The starting design is a 72-residue helical minibinder that lays its second and third helices across strands and loops of its target, a Lar-family restriction alleviation protein from Bacteroidota.

Target: MNFCPVCGYPLGDYNPWGDDGNTPTYNICPCCGVEWGNEDYTPESRMEYRNKWIAGGAKWFDPQKKPANWNLEEQLKNIAYETDR

Starting design: SEALRILRRIFSKREAERILRALRKIAERHRGNREIAVRDGKKVLRNGLRRSKKKMSEEEIERLLEEVERYL

A model of the two together, with the target as the first chain:
């Protein structure tokens, strides 16, 4: 199970950094709008993008993909577990 | 820079800077593999058009990328 490294959006088997984890895809996360490979290449850049996105209201890049019962704090747990490892 | 001026013909300053950062990283990462650099560069331009709610043909995207790449 893969997640957007910025916002924790679930990606299933899709790896935003390719199968080797080191090949930028330059696709856009439908939740936070990050361009994978441009703005998320280090833990620090991921955190910077995340903080700006949250401060701006955590708006969805593609609102049609937003679940009705979406919860930011629950989704962000997907990142905390990955970072602590 | 000249690449930024070219991108500014279509994109806001903020968006043009975002695009330029990505294009420079692509050029550095794929030095010696132009086919991959062009593929990824076009994808970045399409992303910028989508974020800016603008449309451009694939031929126009290719020409824009070629013009910008001269000054990366």
């Amino acid at each position: 199970m893969n997640f957007c490294p910025v916002c924790g959006y679930p990606l299933g088997d899709y790896n935003p950094w390719g199968d080797d984890g080191n090949t930028p895809t330059y696709n856009i996360c439908p939740c936070c709008g990050v361009e994978w490979g441009n703005e998320d290449y280090t833990p620090e850049s991921r955190m910077e993008y995340r903080n700006k996105w949250i401060a701006g209201g955590a708006k969805w890049f593609d609102p049609q993909k937003k679940p009705a019962n979406w919860n930011l704090e629950e989704q962000l747990k997907n990142i905390a577990y990955e970072t602590d490892r | 820079s000249e690449a930024l001026r070219i991108l500014r013909r279509i994109f806001s300053k903020r968006e043009a800077e975002r695009i330029l950062r990505a294009l420079r990283k692509i050029a550095e990462r794929h030095r010696g593999n132009r086919e991959i650099a062009v593929r990824d560069g076009k994808k970045v331009l399409r992303n910028g058009l989508r974020r800016s709610k603008k449309k451009m043909s694939e031929e126009e995207i290719e020409r824009l990328l070629e013009e910008v790449e001269r000054y990366l």

All structures and effects on binding described here come from computation, not experiment.

Helix 2 runs from Arg18, paired with target Glu39, to Arg29, beside target Pro24. Helix 3 reaches target Glu35 and Phe61, and both helices gather around target Tyr26.

## Candidate 1: R18Q+K43E

Binder Arg18 forms a salt bridge with target Glu39 and hydrogen bonds to Gly33 and Asn38, while Lys43 contacts target Thr25, Tyr26 and Asn27. Judged against the starting design, this variant's predicted hold is far looser. No reliable pose emerges, but losing two positive charges and adding a negative one probably suits this acidic target badly.

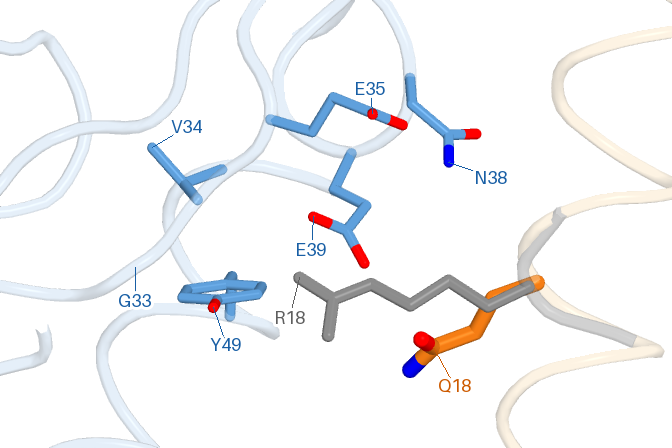
R18Q overlaid on the earlier pose, with the old side chain gray, the new one orange and target residues, including Gly33, Asn38 and Glu39, blue. Only one of the repeated predictions is pictured each time, with dashes for its possible hydrogen bonds; the text counts only contacts that most of the models share.

## Candidate 2: A22L+R29L

In helix 2, Ala22 rests against target Asn38, and Arg29 touches target Pro24 and the Asn22 backbone. The variant is predicted to be a weaker binder than the starting design. Its placement is uncertain; leucine may crowd position 22 or forfeit a useful hydrogen bond at 29.

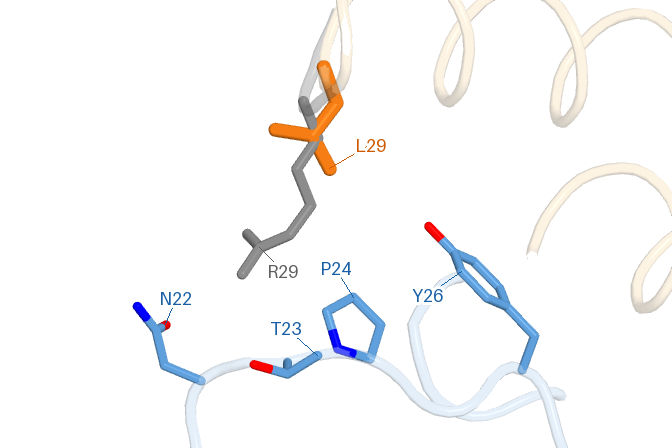
R29L beside target Asn22, Pro24 and Tyr26.

## Candidate 3: I10E+H30V

Neither Ile10 in helix 1 nor His30 in helix 2 touches the target steadily. With both substitutions in place, the modelled binder engages the target better, and they are carried forward. The new residues also lack steady contacts, so the interface does not explain the gain.

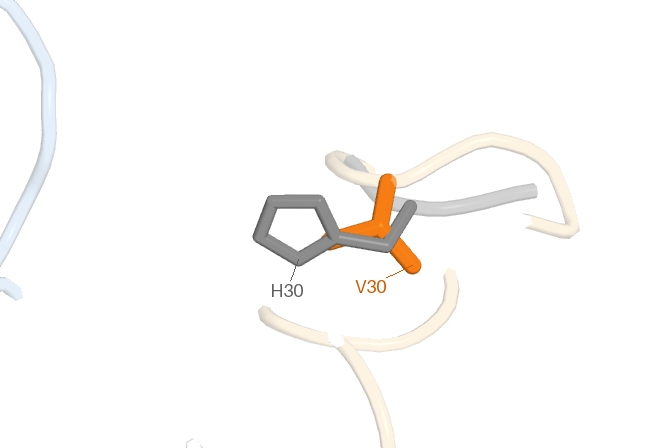
H30V, with no target residue near enough to draw.

## Candidate 4: K25T+R51Y

Binder Lys25 lies against target Asn38 and Tyr41, while Arg51 pairs with target Glu35 and leans on Phe61. If these substitutions are made, binding is expected to be much poorer. The pose is unresolved, but tyrosine cannot replace the salt bridge, a plausible cost.

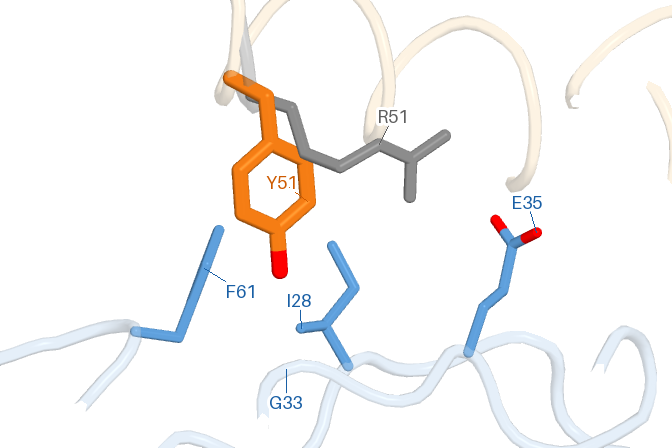
R51Y overlaid on the earlier pose, near target Glu35 and Phe61.

## Candidate 5: K25L+E67R

Binder Lys25, against target Asn38 and Tyr41, now changes with Glu67, which lies off the interface in helix 4. The computed interaction benefits greatly, and this becomes the best design so far. Leu25 keeps both partners, and Arg67 gains no steady one. A nonpolar side chain probably suits the tyrosine ring better, though the added positive charge at 67 may contribute.

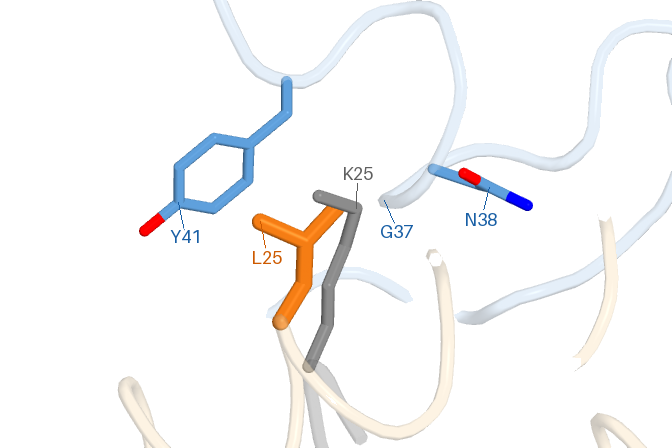
K25L beside target Asn38 and Tyr41.

## Candidate 6: K43R+R50E+E69R

Binder Lys43 hydrogen-bonds to target Thr25 and Asn27 and touches Tyr26; Arg50 rests on target Phe61, and binder Glu69 has no steady partner. Against the best design so far, the predicted hold is looser. Arg43 keeps only target Tyr26, and Glu50 merely grazes target Ile28 and Phe61. Reduced packing and a new acid at the interface may be responsible.

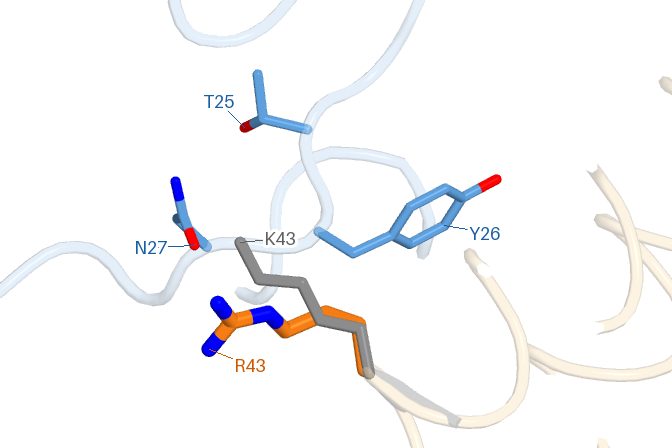
K43R beside target Thr25, Tyr26 and Asn27.

## Candidate 7: A22H+L25V+V44N

Binder Ala22 touches target Asn38, Leu25 covers target Asn38 and Tyr41, and Val44 meets target Tyr26. This variant is predicted to be a much weaker binder. His22 gains hydrogen bonds to target Glu35 and Glu39, but Val25 and Asn44 hardly reach the target, and binder Arg18 and Arg21 lose bonds to target Asn38. New polar contacts apparently cannot repay the lost fit.

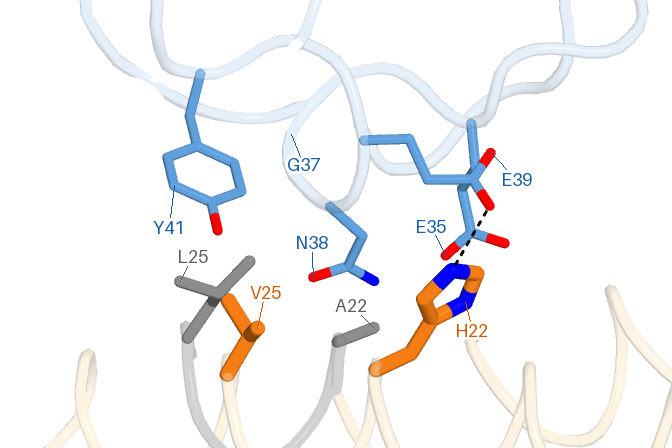
A22H+L25V near target Glu35, Asn38, Glu39 and Tyr41.

## Candidate 8: K43L+V44I+R51K

In helix 3, Lys43 and Val44 touch target Tyr26, and Arg51 meets target Glu35 and Phe61. With these substitutions, predicted engagement is far worse, and no dependable pose results. Even conservative changes may matter: isoleucine adds bulk, and lysine keeps arginine's charge without its flat guanidinium group.

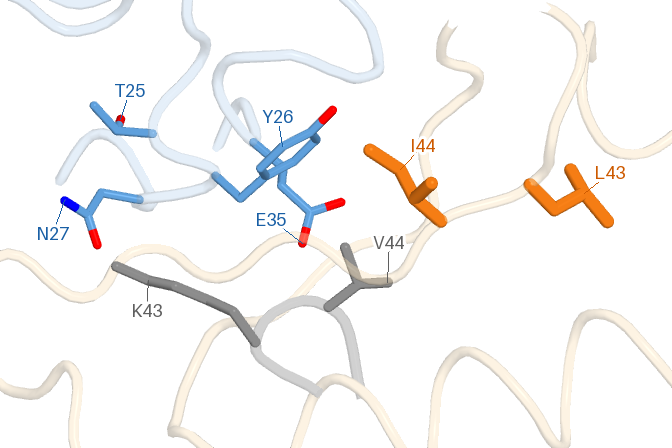
K43L+V44I overlaid on the earlier pose, near target Tyr26 and Asn27.

## Candidate 9: L25R+R51W

Binder Leu25 covers target Asn38 and Tyr41, and Arg51 bridges to target Glu35. Binding is expected to be much poorer with this pair. The new contacts are uncertain, but the variant puts charge back on a packing site and removes a salt bridge, and either could hurt.

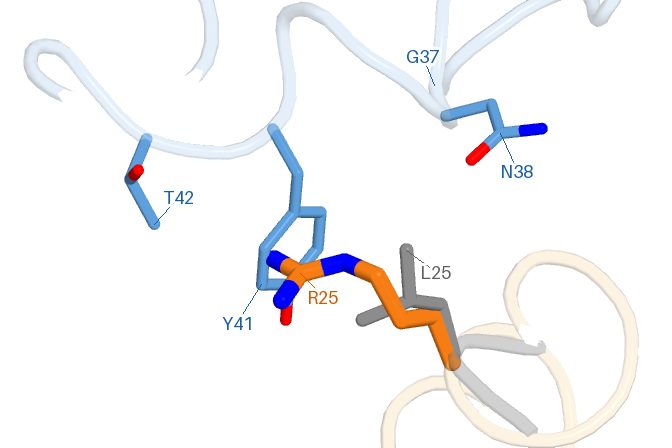
L25R overlaid on the earlier pose, near target Asn38 and Tyr41.

## Candidate 10: R21K+R50A

Arg21 in helix 2 hydrogen-bonds to the backbone and side chain of target Asn38, while Arg50 rests on target Phe61. The modelled interaction suffers greatly. Lys21 only brushes target Asn38 and Glu39, and Ala50 has no steady contact, suggesting that both helices lose support.

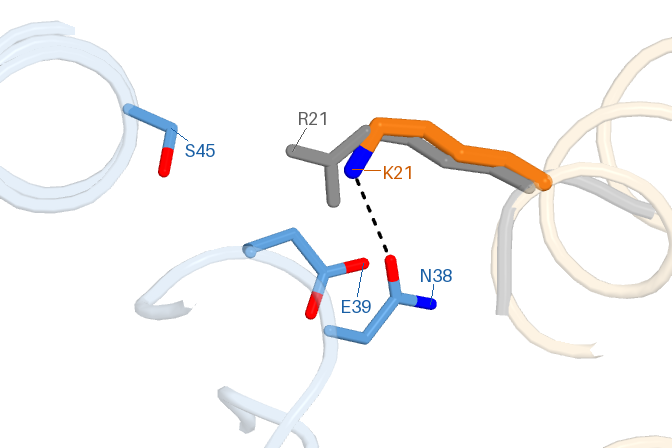
R21K beside target Asn38 and Glu39.

## Candidate 11: A22S+I26F+D40E

Binder Ala22 meets target Asn38, while binder Ile26 and Asp40 flank target Tyr26. Against the best design so far, the predicted hold is far looser. The binder cannot be placed reliably; all three side chains grow, perhaps overfilling a close fit.

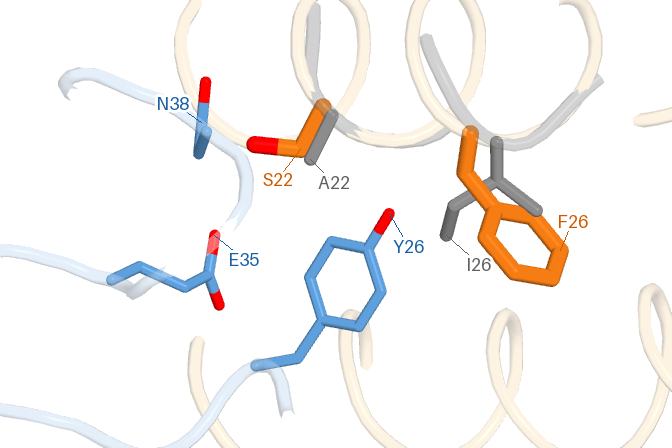
A22S+I26F overlaid on the earlier pose, near target Tyr26 and Asn38.

## Candidate 12: L25K+D40N

Binder Leu25, on target Asn38 and Tyr41, reverts to lysine, and Asp40, on target Tyr26, loses its charge. The variant is predicted to be a much weaker binder, with no settled pose. This fits a preference for leucine at 25, although D40N may share the blame.

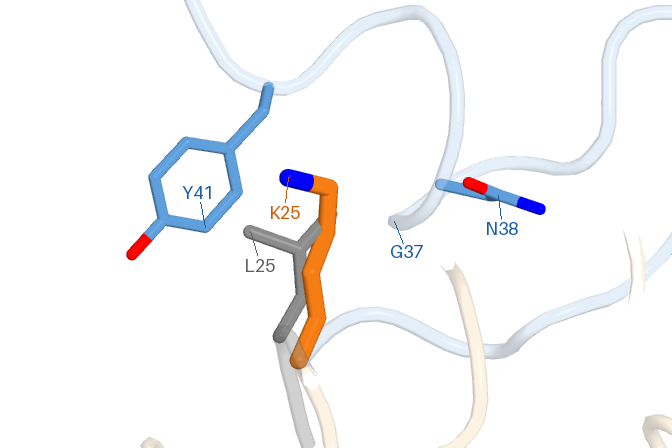
L25K beside target Asn38 and Tyr41.

## Candidate 13: L25S+R51Y

Binder Leu25 and Arg51 each rest on a target ring, Tyr41 and Phe61 respectively, and the arginine also pairs with target Glu35. With both replaced, modelled engagement is far worse. The geometry is unclear, but serine probably offers too little packing surface, and tyrosine lacks the positive charge.

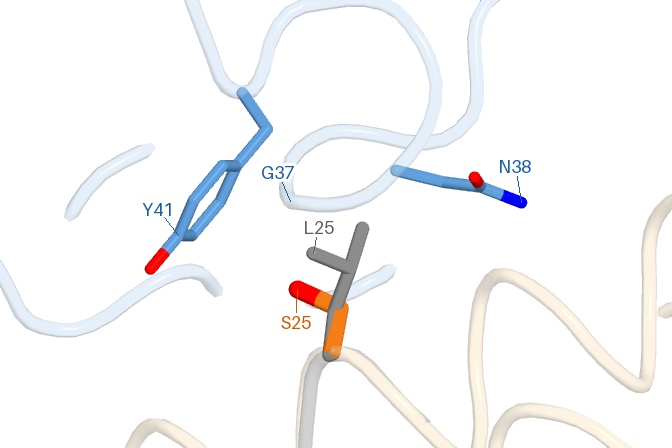
L25S overlaid on the earlier pose, near target Asn38 and Tyr41.

## Candidate 14: V44M+N47E

Binder Val44 touches target Tyr26, while Asn47 lies on target Ile28 and hydrogen-bonds to target Glu35 and the Tyr26 backbone. If these substitutions are made, binding is expected to be much poorer. No trustworthy pose is found; Glu47 could repel target Glu35, and methionine may be too long for its site.

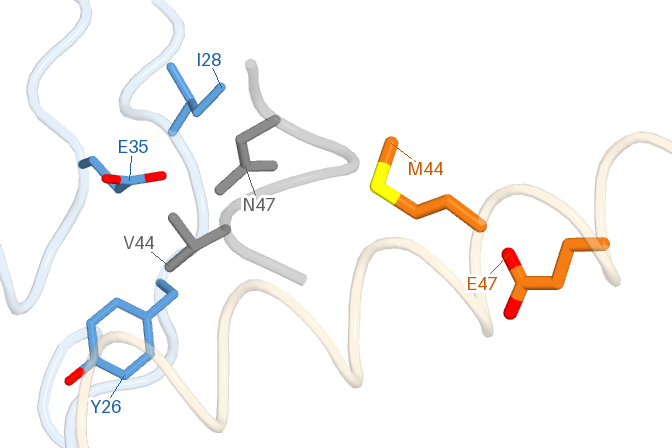
V44M+N47E overlaid on the earlier pose, near target Tyr26, Ile28 and Glu35.

## Candidate 15: R21Q+R29K+K43Q

Binder Arg21 bonds to target Asn38, Arg29 now contacts target Pro24 and Tyr26, and Lys43 spans target Thr25 to Asn27. The computed interaction benefits, and all three substitutions are kept. Lys29 hydrogen-bonds to the backbone and side chain of target Asn22 while touching Pro24. Gln21 still bonds to target Asn38, and Gln43 retains only the packing against target Tyr26. The grip on target Asn22 may outweigh the lost bonds, but no substitution is isolated.

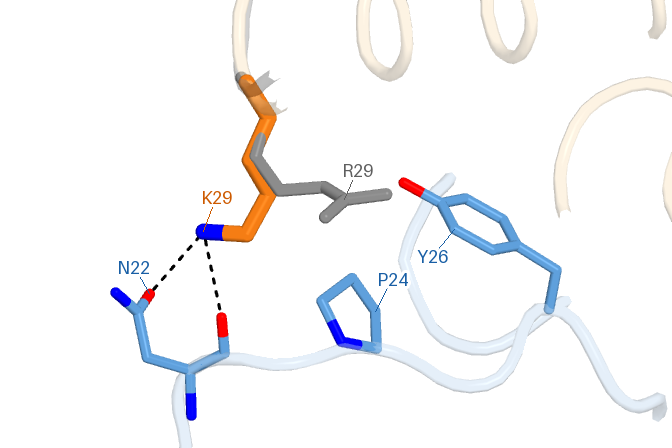
R29K beside target Asn22, Pro24 and Tyr26.

## Candidate 16: R18N+A22L+K29I

Along helix 2, Arg18 pairs with target Glu39, Ala22 meets target Asn38, and Lys29 bonds to target Asn22. Against the new best design so far, the predicted hold is far looser. The pose is uncertain; the helix plausibly loses polar anchors at both ends while gaining unwanted bulk between them.

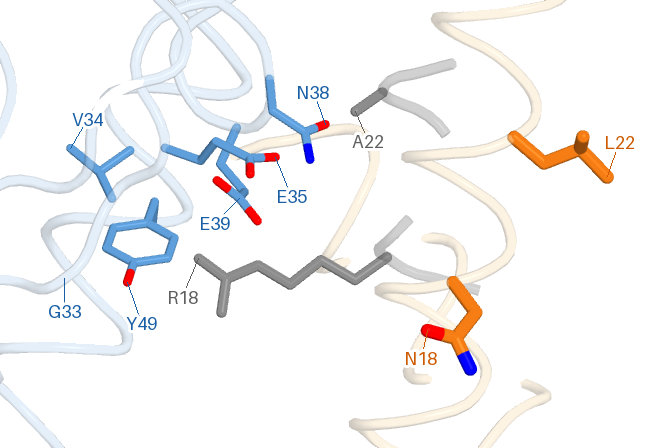
R18N+A22L overlaid on the earlier pose, near target Gly33, Asn38 and Glu39.

## Candidate 17: L25S+D40F

Binder Leu25 lies on target Asn38 and Tyr41, and Asp40 on target Tyr26. This variant is predicted to bind much more weakly, and its contacts cannot be assigned. Serine may be too small and polar, or phenylalanine too bulky.

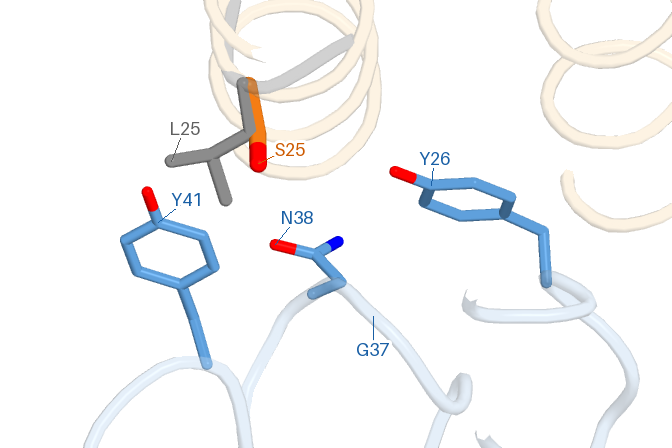
L25S overlaid on the earlier pose, with target Tyr26, Asn38 and Tyr41.

## Candidate 18: Q21N+V44H

Binder Gln21 hydrogen-bonds to target Asn38, and Val44 sits against target Tyr26. With these substitutions, computed engagement is far worse, and no clear arrangement emerges. Asparagine may fall short of its partner, while histidine brings a polar ring to a compact nonpolar site.

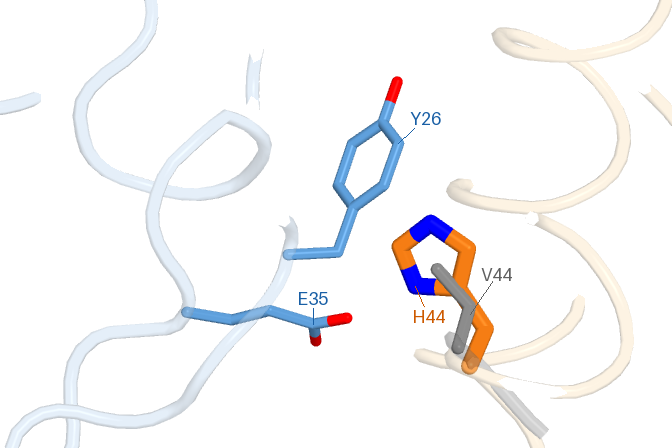
V44H beside target Tyr26 and Glu35.

## Candidate 19: L25V+D40Y

Binder Leu25 covers target Asn38 and Tyr41, and Asp40 borders target Tyr26. With both changed, binding is expected to be much poorer. The pose is again unreliable, but valine's shorter reach and tyrosine's bulk are plausible causes.

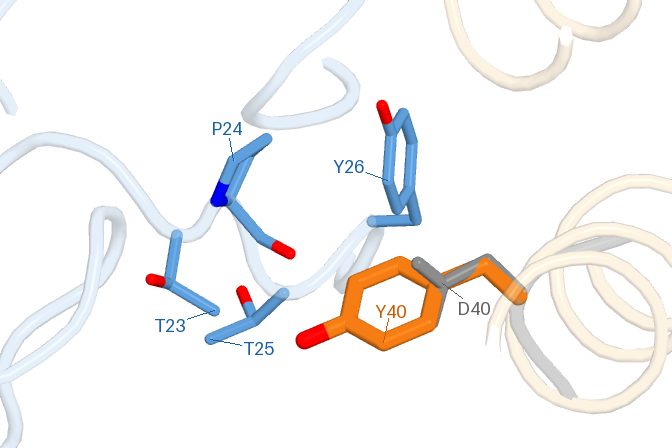
D40Y overlaid on the earlier pose, near target Pro24, Thr25 and Tyr26.

## What the target wants

The best design overall is candidate 15, which carries I10E+R21Q+K25L+R29K+H30V+K43Q+E67R. It has a confidently modelled interface and is predicted to bind far better than the start.

Final design: SEALRILRREFSKREAERILQALRLIAEKVRGNREIAVRDGKQVLRNGLRRSKKKMSEEEIERLLERVERYL

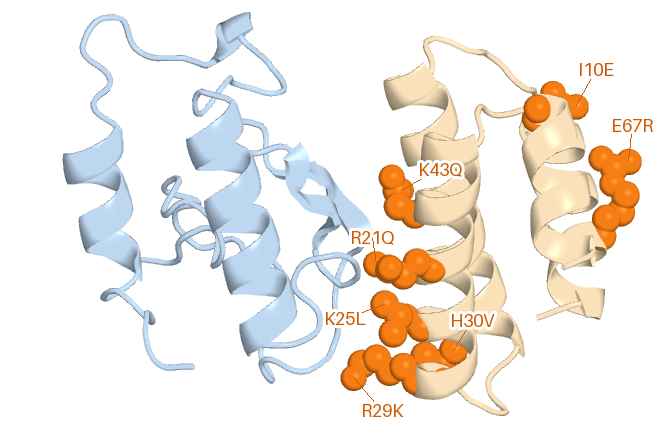
The final complex, with the target pale blue, the binder pale orange and side chains that differ from the start as orange spheres.

Because every candidate combines substitutions, preferences at single positions are inferences. On helix 2, the predictions favor Arg18 opposite target Glu39, a hydrogen-bonding Gln21 and a small Ala22 at target Asn38, nonpolar Leu25 on target Tyr41, and Lys29 reaching target Asn22. Target Tyr26 is best enclosed by the binder's Ile26, Asp40, Gln43 and Val44, with hydrogen bonds from position 43 apparently dispensable. Further along helix 3, they favor neutral Asn47 and positive Arg51 at target Glu35, with Arg50 and Arg51 against target Phe61.

The predictions disfavor extra bulk at binder positions 22, 26, 40 and 44, short or charged side chains at 25, acids at 43, 47 and 50, and loss of the arginines at 18, 50 and 51.